Side-chain choices for a nanobody against a fasciclin domain

How does a binder hold a surface where acidic side chains, neutral polar groups and leucines lie close together? It must cover the hydrocarbon while giving new partners to the polar groups it takes away from water. That is the problem posed by a mostly helical site on a fasciclin domain-containing protein from Nonomuraea.

The target sequence, which may be one domain of the protein: MADQQVVAAMAGIPELSTFVSAINQASYAATFDTSRDITVFAPVNDAFDKLPEGRLDKWLGDREALISLLGYHVVQGRKTPADLADAKLTTRQTGTITAKTTDDTITLNGEAEVTCPDIRTANATVYLIDTVLDPPS

The starting nanobody (VHH): QVQLVESGGGLVQPGGSLRLSCAASGSGFKIYWMGWYRQAPGEQRESVASMFAGGSTYYADSVKGRFTISRDNAKNTVALQMNSLKPEDTAVYYCHAFVRIRGRNEEYWGQGTQVTVSS

The predicted pose of the binder on its target:
């Protein structure tokens, strides 16, 4: 995994199959793989499965909306767990993610919990999250 | 469950045309996107063209202006019109759909259809 580009590495994680499919369908894979030293907050399949149908329609039914959603899950720079203790992170979508750690649990935007931190790939660090992050309007 | 049935592949000379069709059948699902991937021997599978439920489309740079994806009247059928075909378009073309069914998100693939562009 550490010697793979980030999309290939995530494709090897069965719980990320929806997120990987979205990246490929939006033609966003090259953007992920050619970027240097990024952090990716990757929602697991259960995070997508629990979304109400109206939200899925908004994000997954329109290519431009999907690109915006994917960009909100990407931050420039490799963020360590320590970097996420109390931080405001600007995403590639331009909106901000607030990261805070309480009792060794990293939470994003007060609602998404990191379930597997600090997965290292050749060009990115990946954090699995249990909730799809909602880009600000 | 969802089944994807593809048709329309074959052998064609350079500069020729083919039309691929794919129909999704089953009940109790909603399609979020549907389209084609292709894979040549020794190559990675690549997305060729997609139709999103809202009507937006995607085309790979290598096929823009030559390929057109459209949705048939049945709404669960997409077609790929492939014009000005080149030898480098030779590949197995797979229909792909991303759907919501029974409270889950699932992807489905067709069996693949061979497109060969050769004199």
């Amino acid at each position: 995994m550490a010697d793979q580009q980030v999309v290939a590495a995530m494709a090897g994680i069965p719980e990320l199959s929806t997120f990987v499919s979205a990246i490929n369908q939006a033609s966003y894979a090259a953007t992920f793989d050619t970027s240097r030293d990024i952090t990716v907050f990757a929602p697991v399949n259960d995070a997508f499965d629990k979304l109400p149908e109206g939200r899925l329609d908004k994000w997954l039914g329109d290519r431009e909306a999907l690109i915006s959603l994917l960009g909100y899950h990407v931050v420039q720079g490799r963020k360590t767990p320590a970097d996420l203790a109390d931080a405001k992170l600007t995403t590639r979508q331009t909106g901000t993610i607030t990261a805070k750690t309480t009792d060794d649990t990293i939470t994003l935007n007060g609602e998404a919990e990191v379930t597997c931190p600090d997965i290292r790939t050749a060009n990115a660090t990946v954090y699995l999250i249990d909730t799809v992050l909602d880009p600000p309007s | 469950q969802v089944q994807l049935v593809e048709s329309g592949g074959g052998l064609v000379q350079p500069g020729g045309s083919l039309r691929l069709s794919c129909a999704a059948s089953g009940s109790g699902f909603k399609i979020y996107w549907m389209g084609w991937y292709r894979q040549a021997p020794g190559e990675q599978r690549e997305s060729v063209a997609s139709m999103f439920a809202g009507g937006s489309t995607y085309y790979a740079d290598s096929v823009k202006g030559r390929f057109t994806i459209s949705r048939d009247n049945a709404k669960n059928t997409v077609a790929l019109q492939m014009n000005s075909l080149k030898p480098e378009d030779t590949a197995v073309y797979y229909c792909h759909a991303f759907v919501r069914i029974r409270g889950r998100n699932e992807e489905y693939w067709g069996q693949g259809t061979q497109v060969t562009v050769s004199s």

All structures and changes in binding described here come from computer prediction, and none from laboratory measurement. Residues are numbered sequentially along each chain, without an antibody numbering scheme. Target residues are marked as such, and all others belong to the nanobody, whose binding loops are CDR1, CDR2 and CDR3. Each candidate is made from the best design so far, initially the starting sequence, and compared with it.

1. What does Y32N+R100N do? Y32 in CDR1 lies against target L56, D57 and L60. R100 in CDR3 touches target L56 and holds target D49 by a salt bridge and a hydrogen bond to its backbone. The pair is predicted to be severely damaging and is dropped. No reliable bound arrangement emerges. Short, neutral asparagine probably replaces neither the ring's cover over the leucines nor arginine's reach and charge, though either loss might suffice.

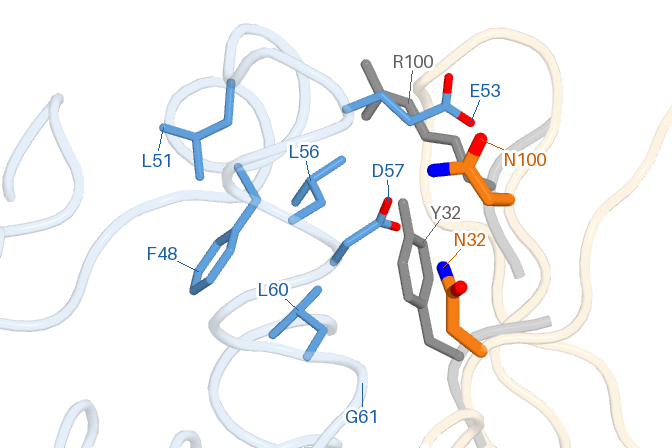
Y32N+R100N is overlaid on the earlier pose near target F48, L56, D57 and L60, with old side chains gray, new ones orange and target residues blue. Each close-up shows one of several predicted models, with close polar atoms joined by dashes; the text follows the consensus of the predictions, so the two can differ.

2. In CDR2, Y58 hydrogen-bonds to target S27 and rests against target S27 and R63. How does Y58R+R100S fare, given that it also changes the partner of target D49? Predicted binding is much weaker, and the starting design stays. The new contacts are uncertain, but R58 may repel target R63, and serine cannot form the salt bridge that R100 makes.

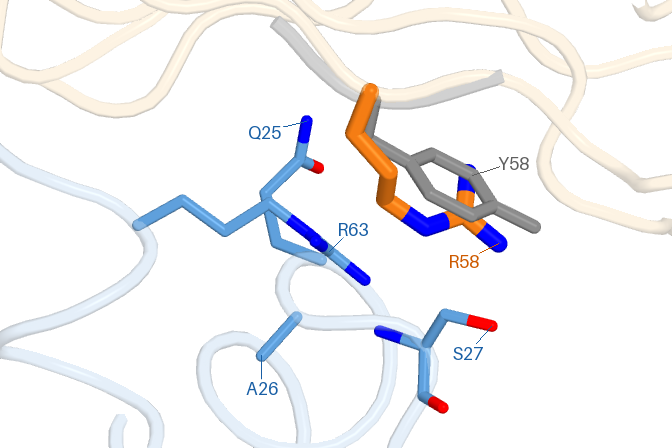
Y58R is overlaid on the earlier pose beside target Q25, A26, S27 and R63.

3. What about Y58L alone, which puts an aliphatic side chain where the phenol meets target S27 and R63? The modelled interaction gets far weaker, and the candidate is discarded without a trustworthy placement. Here position 58 is responsible by itself. Leucine's side chain cannot hydrogen-bond, which suggests that this polar part of the target needs more than hydrocarbon contact.

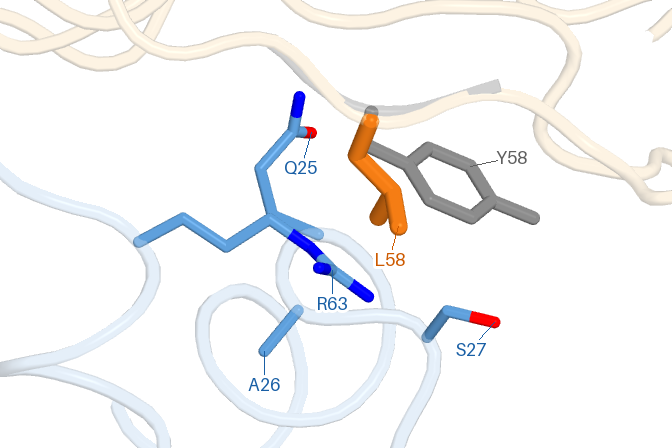
Y58L is superimposed on the earlier pose with target Q25, A26, S27 and R63.

4. W33 in CDR1 covers target S21, A22, Q25 and L66 and hydrogen-bonds to that glutamine. What follows from W33Y+Y58K, which also places lysine by target S27 and R63? The combination is predicted to be highly damaging and is not kept. Its geometry is unresolved. Tyrosine may fail to match the indole's breadth and hydrogen-bond direction, while lysine brings positive charge toward the target's arginine.

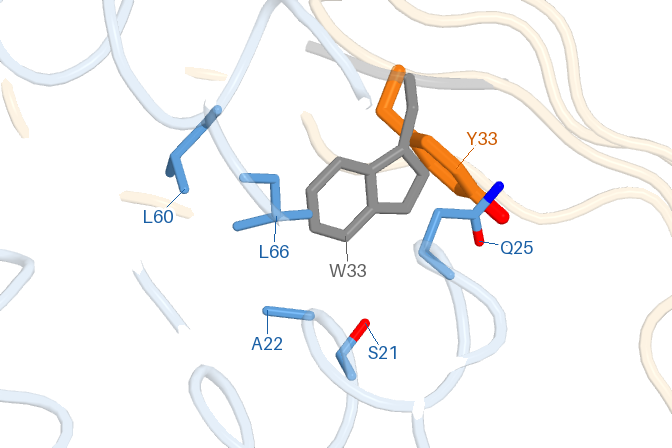
W33Y is laid onto the earlier pose among target S21, A22, Q25, L60 and L66.

5. S50 in CDR2 hydrogen-bonds to target Q25, and E107 in CDR3 to target S21. How does S50L+E107T compare? Predicted binding falls steeply, so neither substitution is retained. There is no dependable complex to inspect, but leucine could crowd target Q25 while offering it no polar partner, and threonine may be too short to reach target S21.

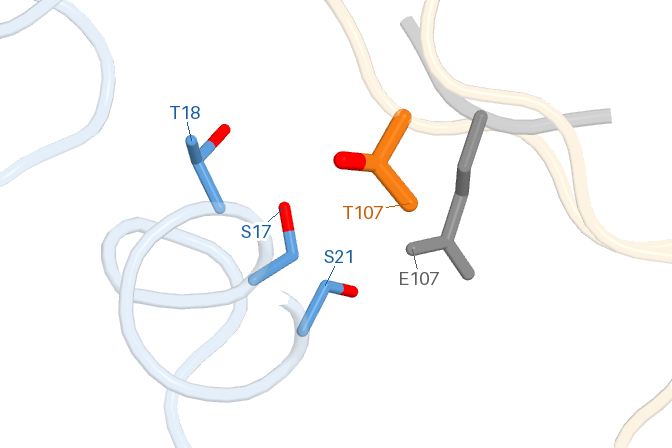
E107T is shown with target S17, T18 and S21.

6. What happens with S56I+F98L? S56 in CDR2 hydrogen-bonds to the backbone of target R63, and F98 in CDR3 leans on target T18. The modelled interaction becomes much weaker, and the starting design stands. The nanobody cannot be placed with confidence. Loss of the serine hydroxyl or of the flat ring could be responsible, and this pair cannot distinguish them.

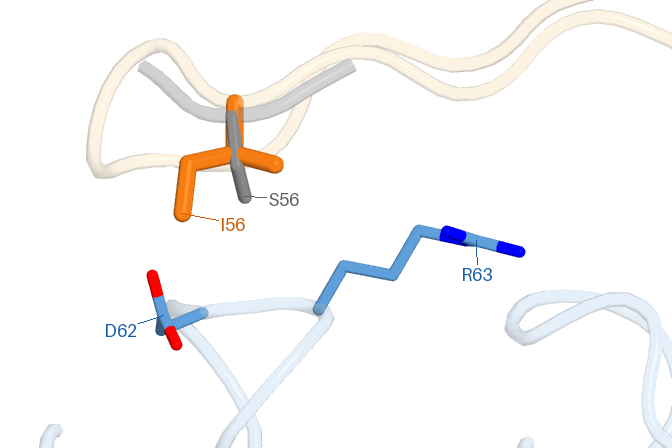
S56I is overlaid on the earlier pose next to target D62 and R63.

7. F52 in CDR2 sits among target Q25, G61, D62, R63 and L66, sharing the glutamine and leucine with W33. What is the effect of making both rings tyrosine, W33Y+F52Y? It is predicted to be severely damaging, with no clear binding mode, and is set aside. W33Y now appears in two poor candidates, which casts suspicion on it without isolating it.

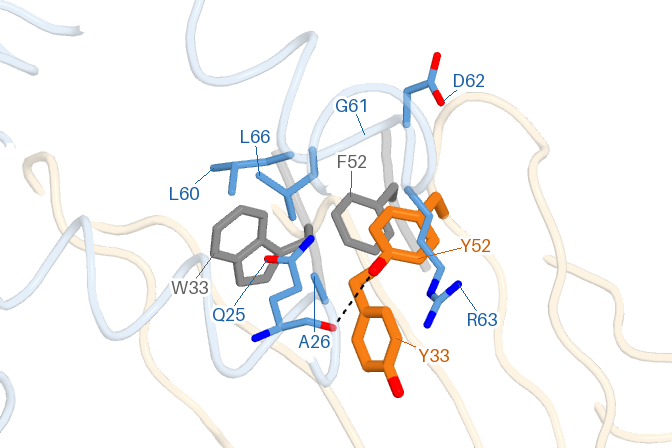
W33Y+F52Y is shown near target Q25, L60, G61, D62, R63 and L66.

8. How does F52L alone behave, exchanging the ring beside target Q25 and G61 to R63 for a branched hydrocarbon? Predicted binding is far weaker, so F52 stays. The leucine's contacts cannot be assigned. Hydrophobicity alone seems insufficient here, and a broad, flat ring probably spans these target residues better.

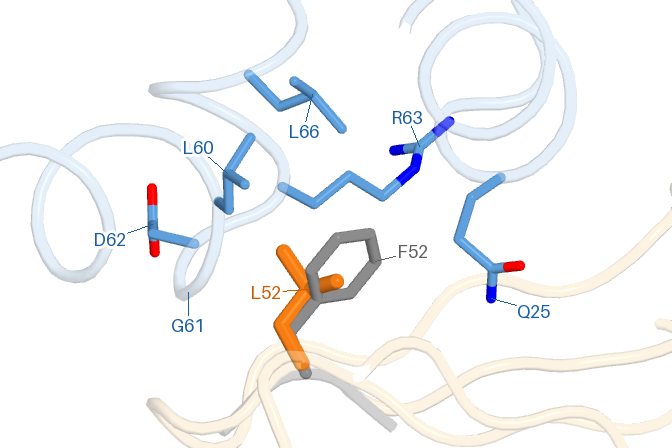
F52L is superimposed on the earlier pose among target Q25, G61, D62, R63 and L66.

9. What does G54D+T57I+N105F bring? In CDR2, G54 bonds backbone to backbone with target G61, and T57 grazes target R63. In CDR3, N105 hydrogen-bonds to target D49 and the backbone of target F48. The modelled interaction weakens greatly, and the set is dropped. With no credible arrangement the cause stays open, although aspartate might strain a turn suited to glycine or repel target D62.

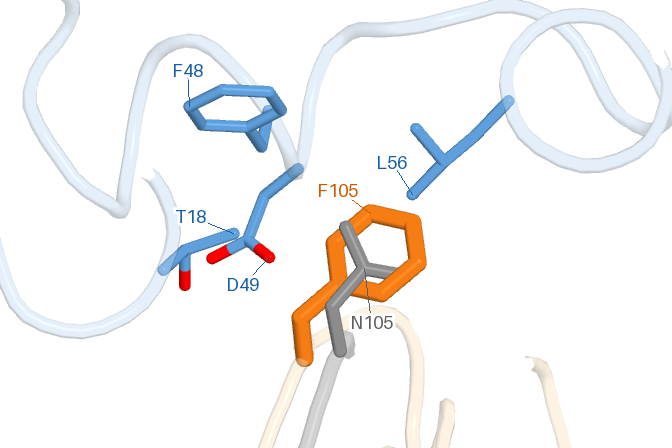
N105F is shown with target T18, F48, D49 and L56.

10. K30 in CDR1 forms salt bridges with target E53 and D57. How does K30Y+F52Y+N105F fare, also changing the ring beside target Q25 and the amide bonded to target F48 and D49? It is predicted to be advantageous and becomes the best design so far. Y30 only brushes target D57, while Y52 keeps most of the ring's contacts and adds a hydrogen bond to target Q25. F105 settles against target T18, F48, L56 and L60, and R104 gains a salt bridge to target D49. Meanwhile W33 loses contact with target S21, F98 with target T18, and framework Y37 loses its bond to target Q25. Covering the hydrophobic patch and adding the Y52 hydroxyl plausibly outweigh these losses, though no substitution is isolated. F52Y and N105F both appeared in poor candidates, so a group's result need not apply to each member.

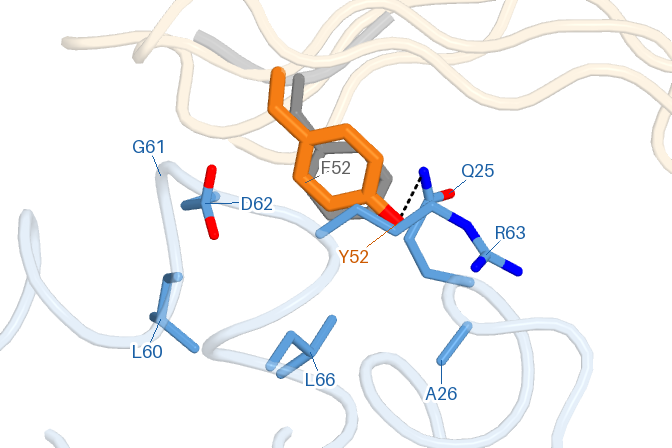
F52Y is shown among target Q25, L60, G61, D62, R63 and L66.

11. Y30 makes only glancing contact with target D57. What does Y30V do? Predicted binding is much weaker, with no settled placement, and tyrosine is retained. So light a contact does not explain the result. Perhaps a long side chain with a polar tip, like lysine or tyrosine, suits this acidic area, or valine's branching alters CDR1.

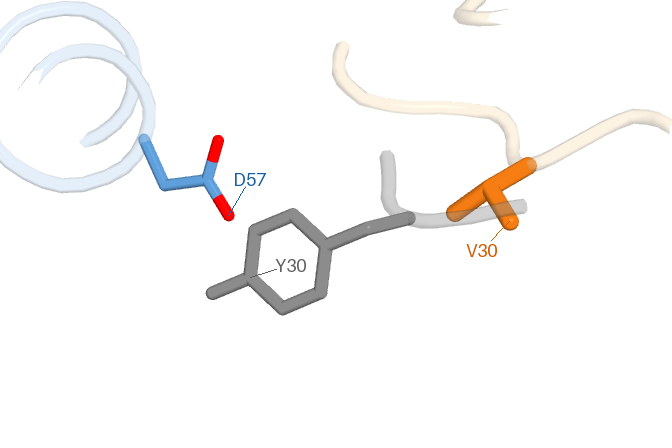
Y30V is shown beside target D57.

12. What comes of Y58Q+G103H, where Y58 meets target S27 and R63, and G103 in CDR3 skims target D49? The modelled interaction gets stronger, and both substitutions are carried forward. Q58 hydrogen-bonds to the backbone of target Q25 and to target R63, against which it also rests. H103 remains in marginal contact with target D49. Glutamine may supply the polar bonding that leucine could not, which would make a ring unnecessary at 58, but H103 may also contribute.

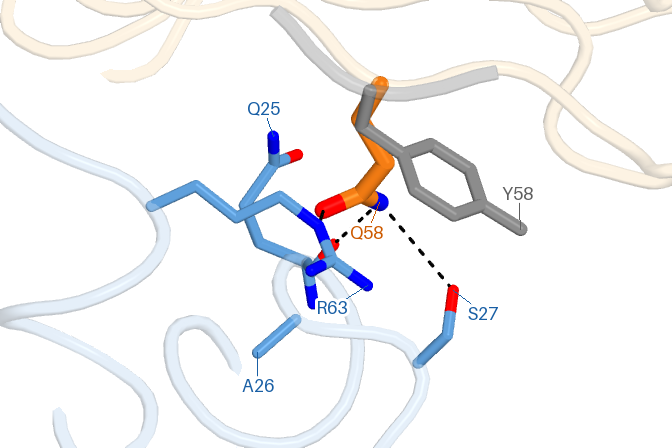
Y58Q is shown with target Q25, A26, S27 and R63.

13. W33 now covers target A22, Q25, L60 and L66, still bonding to the glutamine, and F98 lies on target S21. How does W33T+F98T compare? It is predicted to be highly damaging, and both rings stay. No convincing complex forms in the model. Threonine is much smaller than either residue and probably leaves gaps against the target helix.

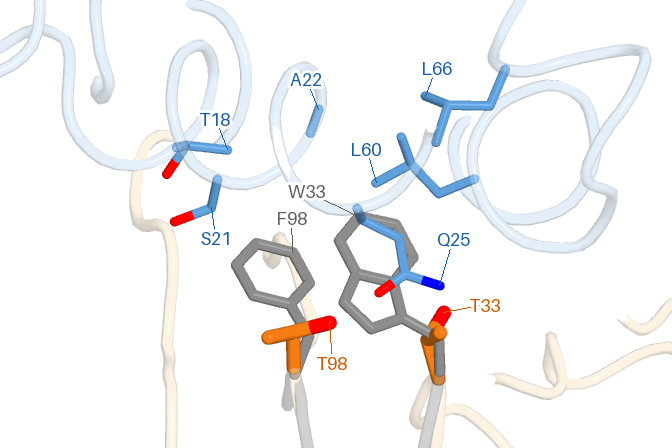
W33T+F98T is laid onto the earlier pose near target T18, S21, A22, Q25, L60 and L66.

14. What is the effect of G54E+S56A? G54 bonds to the backbone of target G61, while S56 now hydrogen-bonds to target D62 and the backbone of target R63. Predicted binding is far weaker, and the pair is discarded. E54 keeps the backbone bond and presses against target G61 and D62, whereas A56 loses serine's bonds and scarcely reaches target R63. Y52 loses contact with target D62, and W33 regains target S21. Placing an acid against an acid while removing a hydroxyl partner likely costs more than the added contact returns.

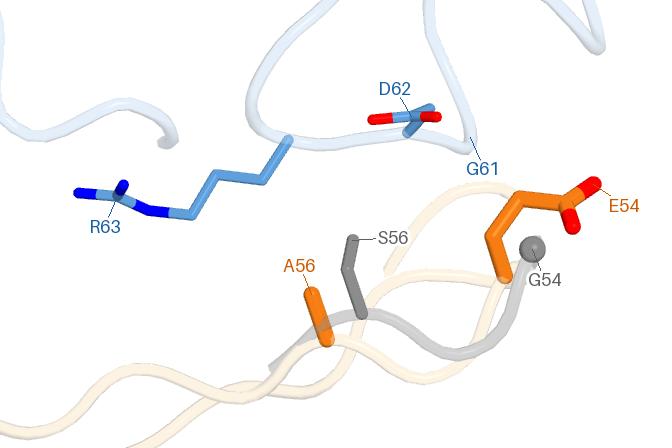
G54E+S56A is shown beside target G61, D62 and R63.

15. Y52 bonds to target Q25, R100 now bonds to the backbone of target D49 and L51, and F105 covers the patch around target F48 and L56. What does Y52R+R100L+F105L do? The modelled interaction gets much weaker, and none of the three is kept. Their contacts are indeterminate. Losing either ring could spoil the fit, and leucine cannot donate hydrogen bonds from its side chain as R100 can.

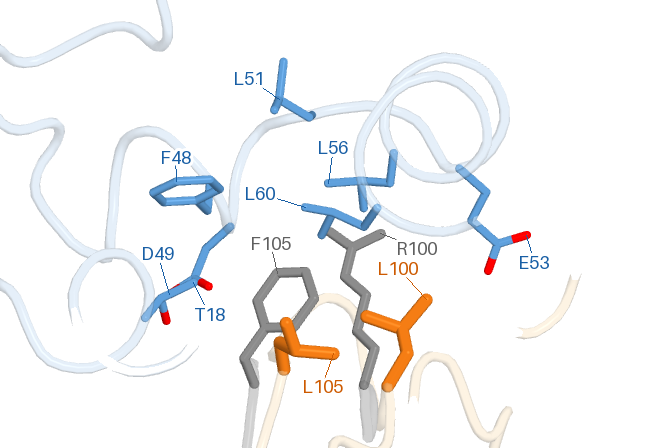
R100L+F105L is overlaid on the earlier pose near target T18, F48, D49, L51, L56 and L60.

16. How does Y30P fare, putting proline where tyrosine lightly meets target D57? It is predicted to be severely damaging, leaving the binding mode undefined, and Y30 stays. Again the contacts offer little explanation. Like valine, proline is short, nonpolar and restrictive to the backbone, so either reach or loop shape may matter.

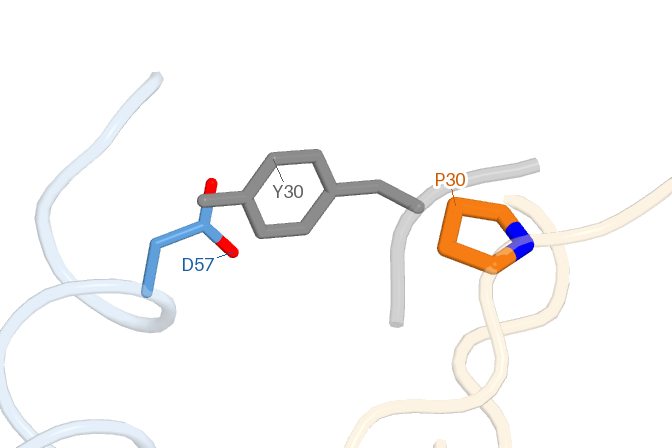
Y30P is shown next to target D57.

17. What follows from S50Y+Y52E+F105H? S50 and Y52 both hydrogen-bond to target Q25, and F105 lies on target T18, F48, L56 and L60. Predicted binding drops sharply, and the candidate is set aside with no reliable geometry. Each substitution has a possible cost: tyrosine may overfill the space at 50, glutamate may repel target D62, and histidine is more polar than phenylalanine on a largely hydrophobic patch.

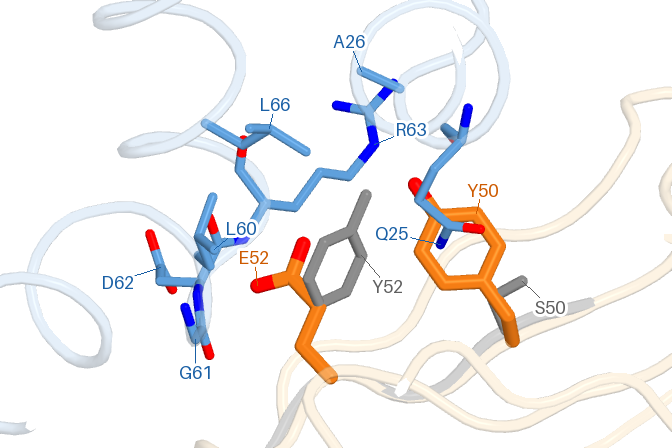
S50Y+Y52E is superimposed on the earlier pose among target Q25, G61, D62, R63 and L66.

18. A53 in CDR2 just grazes target G61. What does A53R do? Predicted binding is stronger, and the substitution is kept. R53 makes only faint contact with target D57 and G61, so direct contacts do not explain the gain. Longer-range attraction to the acidic surface is plausible, although no salt bridge is modelled for it.

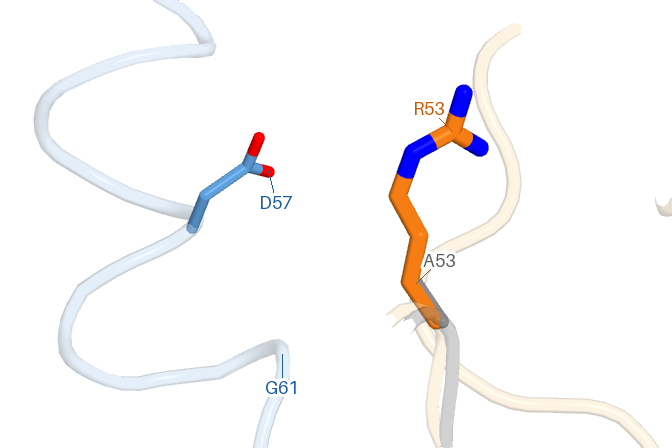
A53R is shown with target D57 and G61.

The best design overall carries K30Y+F52Y+A53R+Y58Q+G103H+N105F. Its interface is modelled with confidence, and its predicted binding is far stronger than that of the starting nanobody.

Its sequence: QVQLVESGGGLVQPGGSLRLSCAASGSGFYIYWMGWYRQAPGEQRESVASMYRGGSTQYADSVKGRFTISRDNAKNTVALQMNSLKPEDTAVYYCHAFVRIRHRFEEYWGQGTQVTVSS

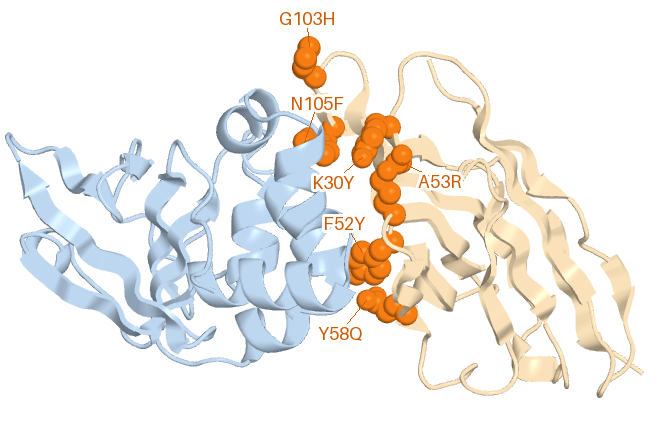
The whole final complex shows the target in pale blue and the nanobody in pale orange, with side chains that differ from the start as orange spheres.

The predictions favor a binder that surrounds target Q25 with rings and hydrogen-bond partners: a broad W33, a small S50, an aromatic residue at 52, and a neutral polar residue such as glutamine at 58. They also favor aromatic cover from Y32 and F105 over target L56 and L60, with F98 against target T18 and S21. Around these, G54 and S56 bond to the target backbone at G61 and R63, R100 bonds to it at D49 and L51, R104 pairs with target D49, and E107 bonds to target S21. Near target D57, the favored residues are arginine at 53 and tyrosine at 30, which in the final complex hydrogen-bonds to that aspartate and rests on target E53.

The clearest things to avoid, each predicted to be damaging by itself, are leucine at 52 or 58 and valine or proline at 30. With less certainty, because the substitutions come in groups, the predictions also disfavor shrinking the other interface rings or R100, enlarging S50, removing the hydroxyl at 56, and placing acids near target D62 or positive charges near target R63.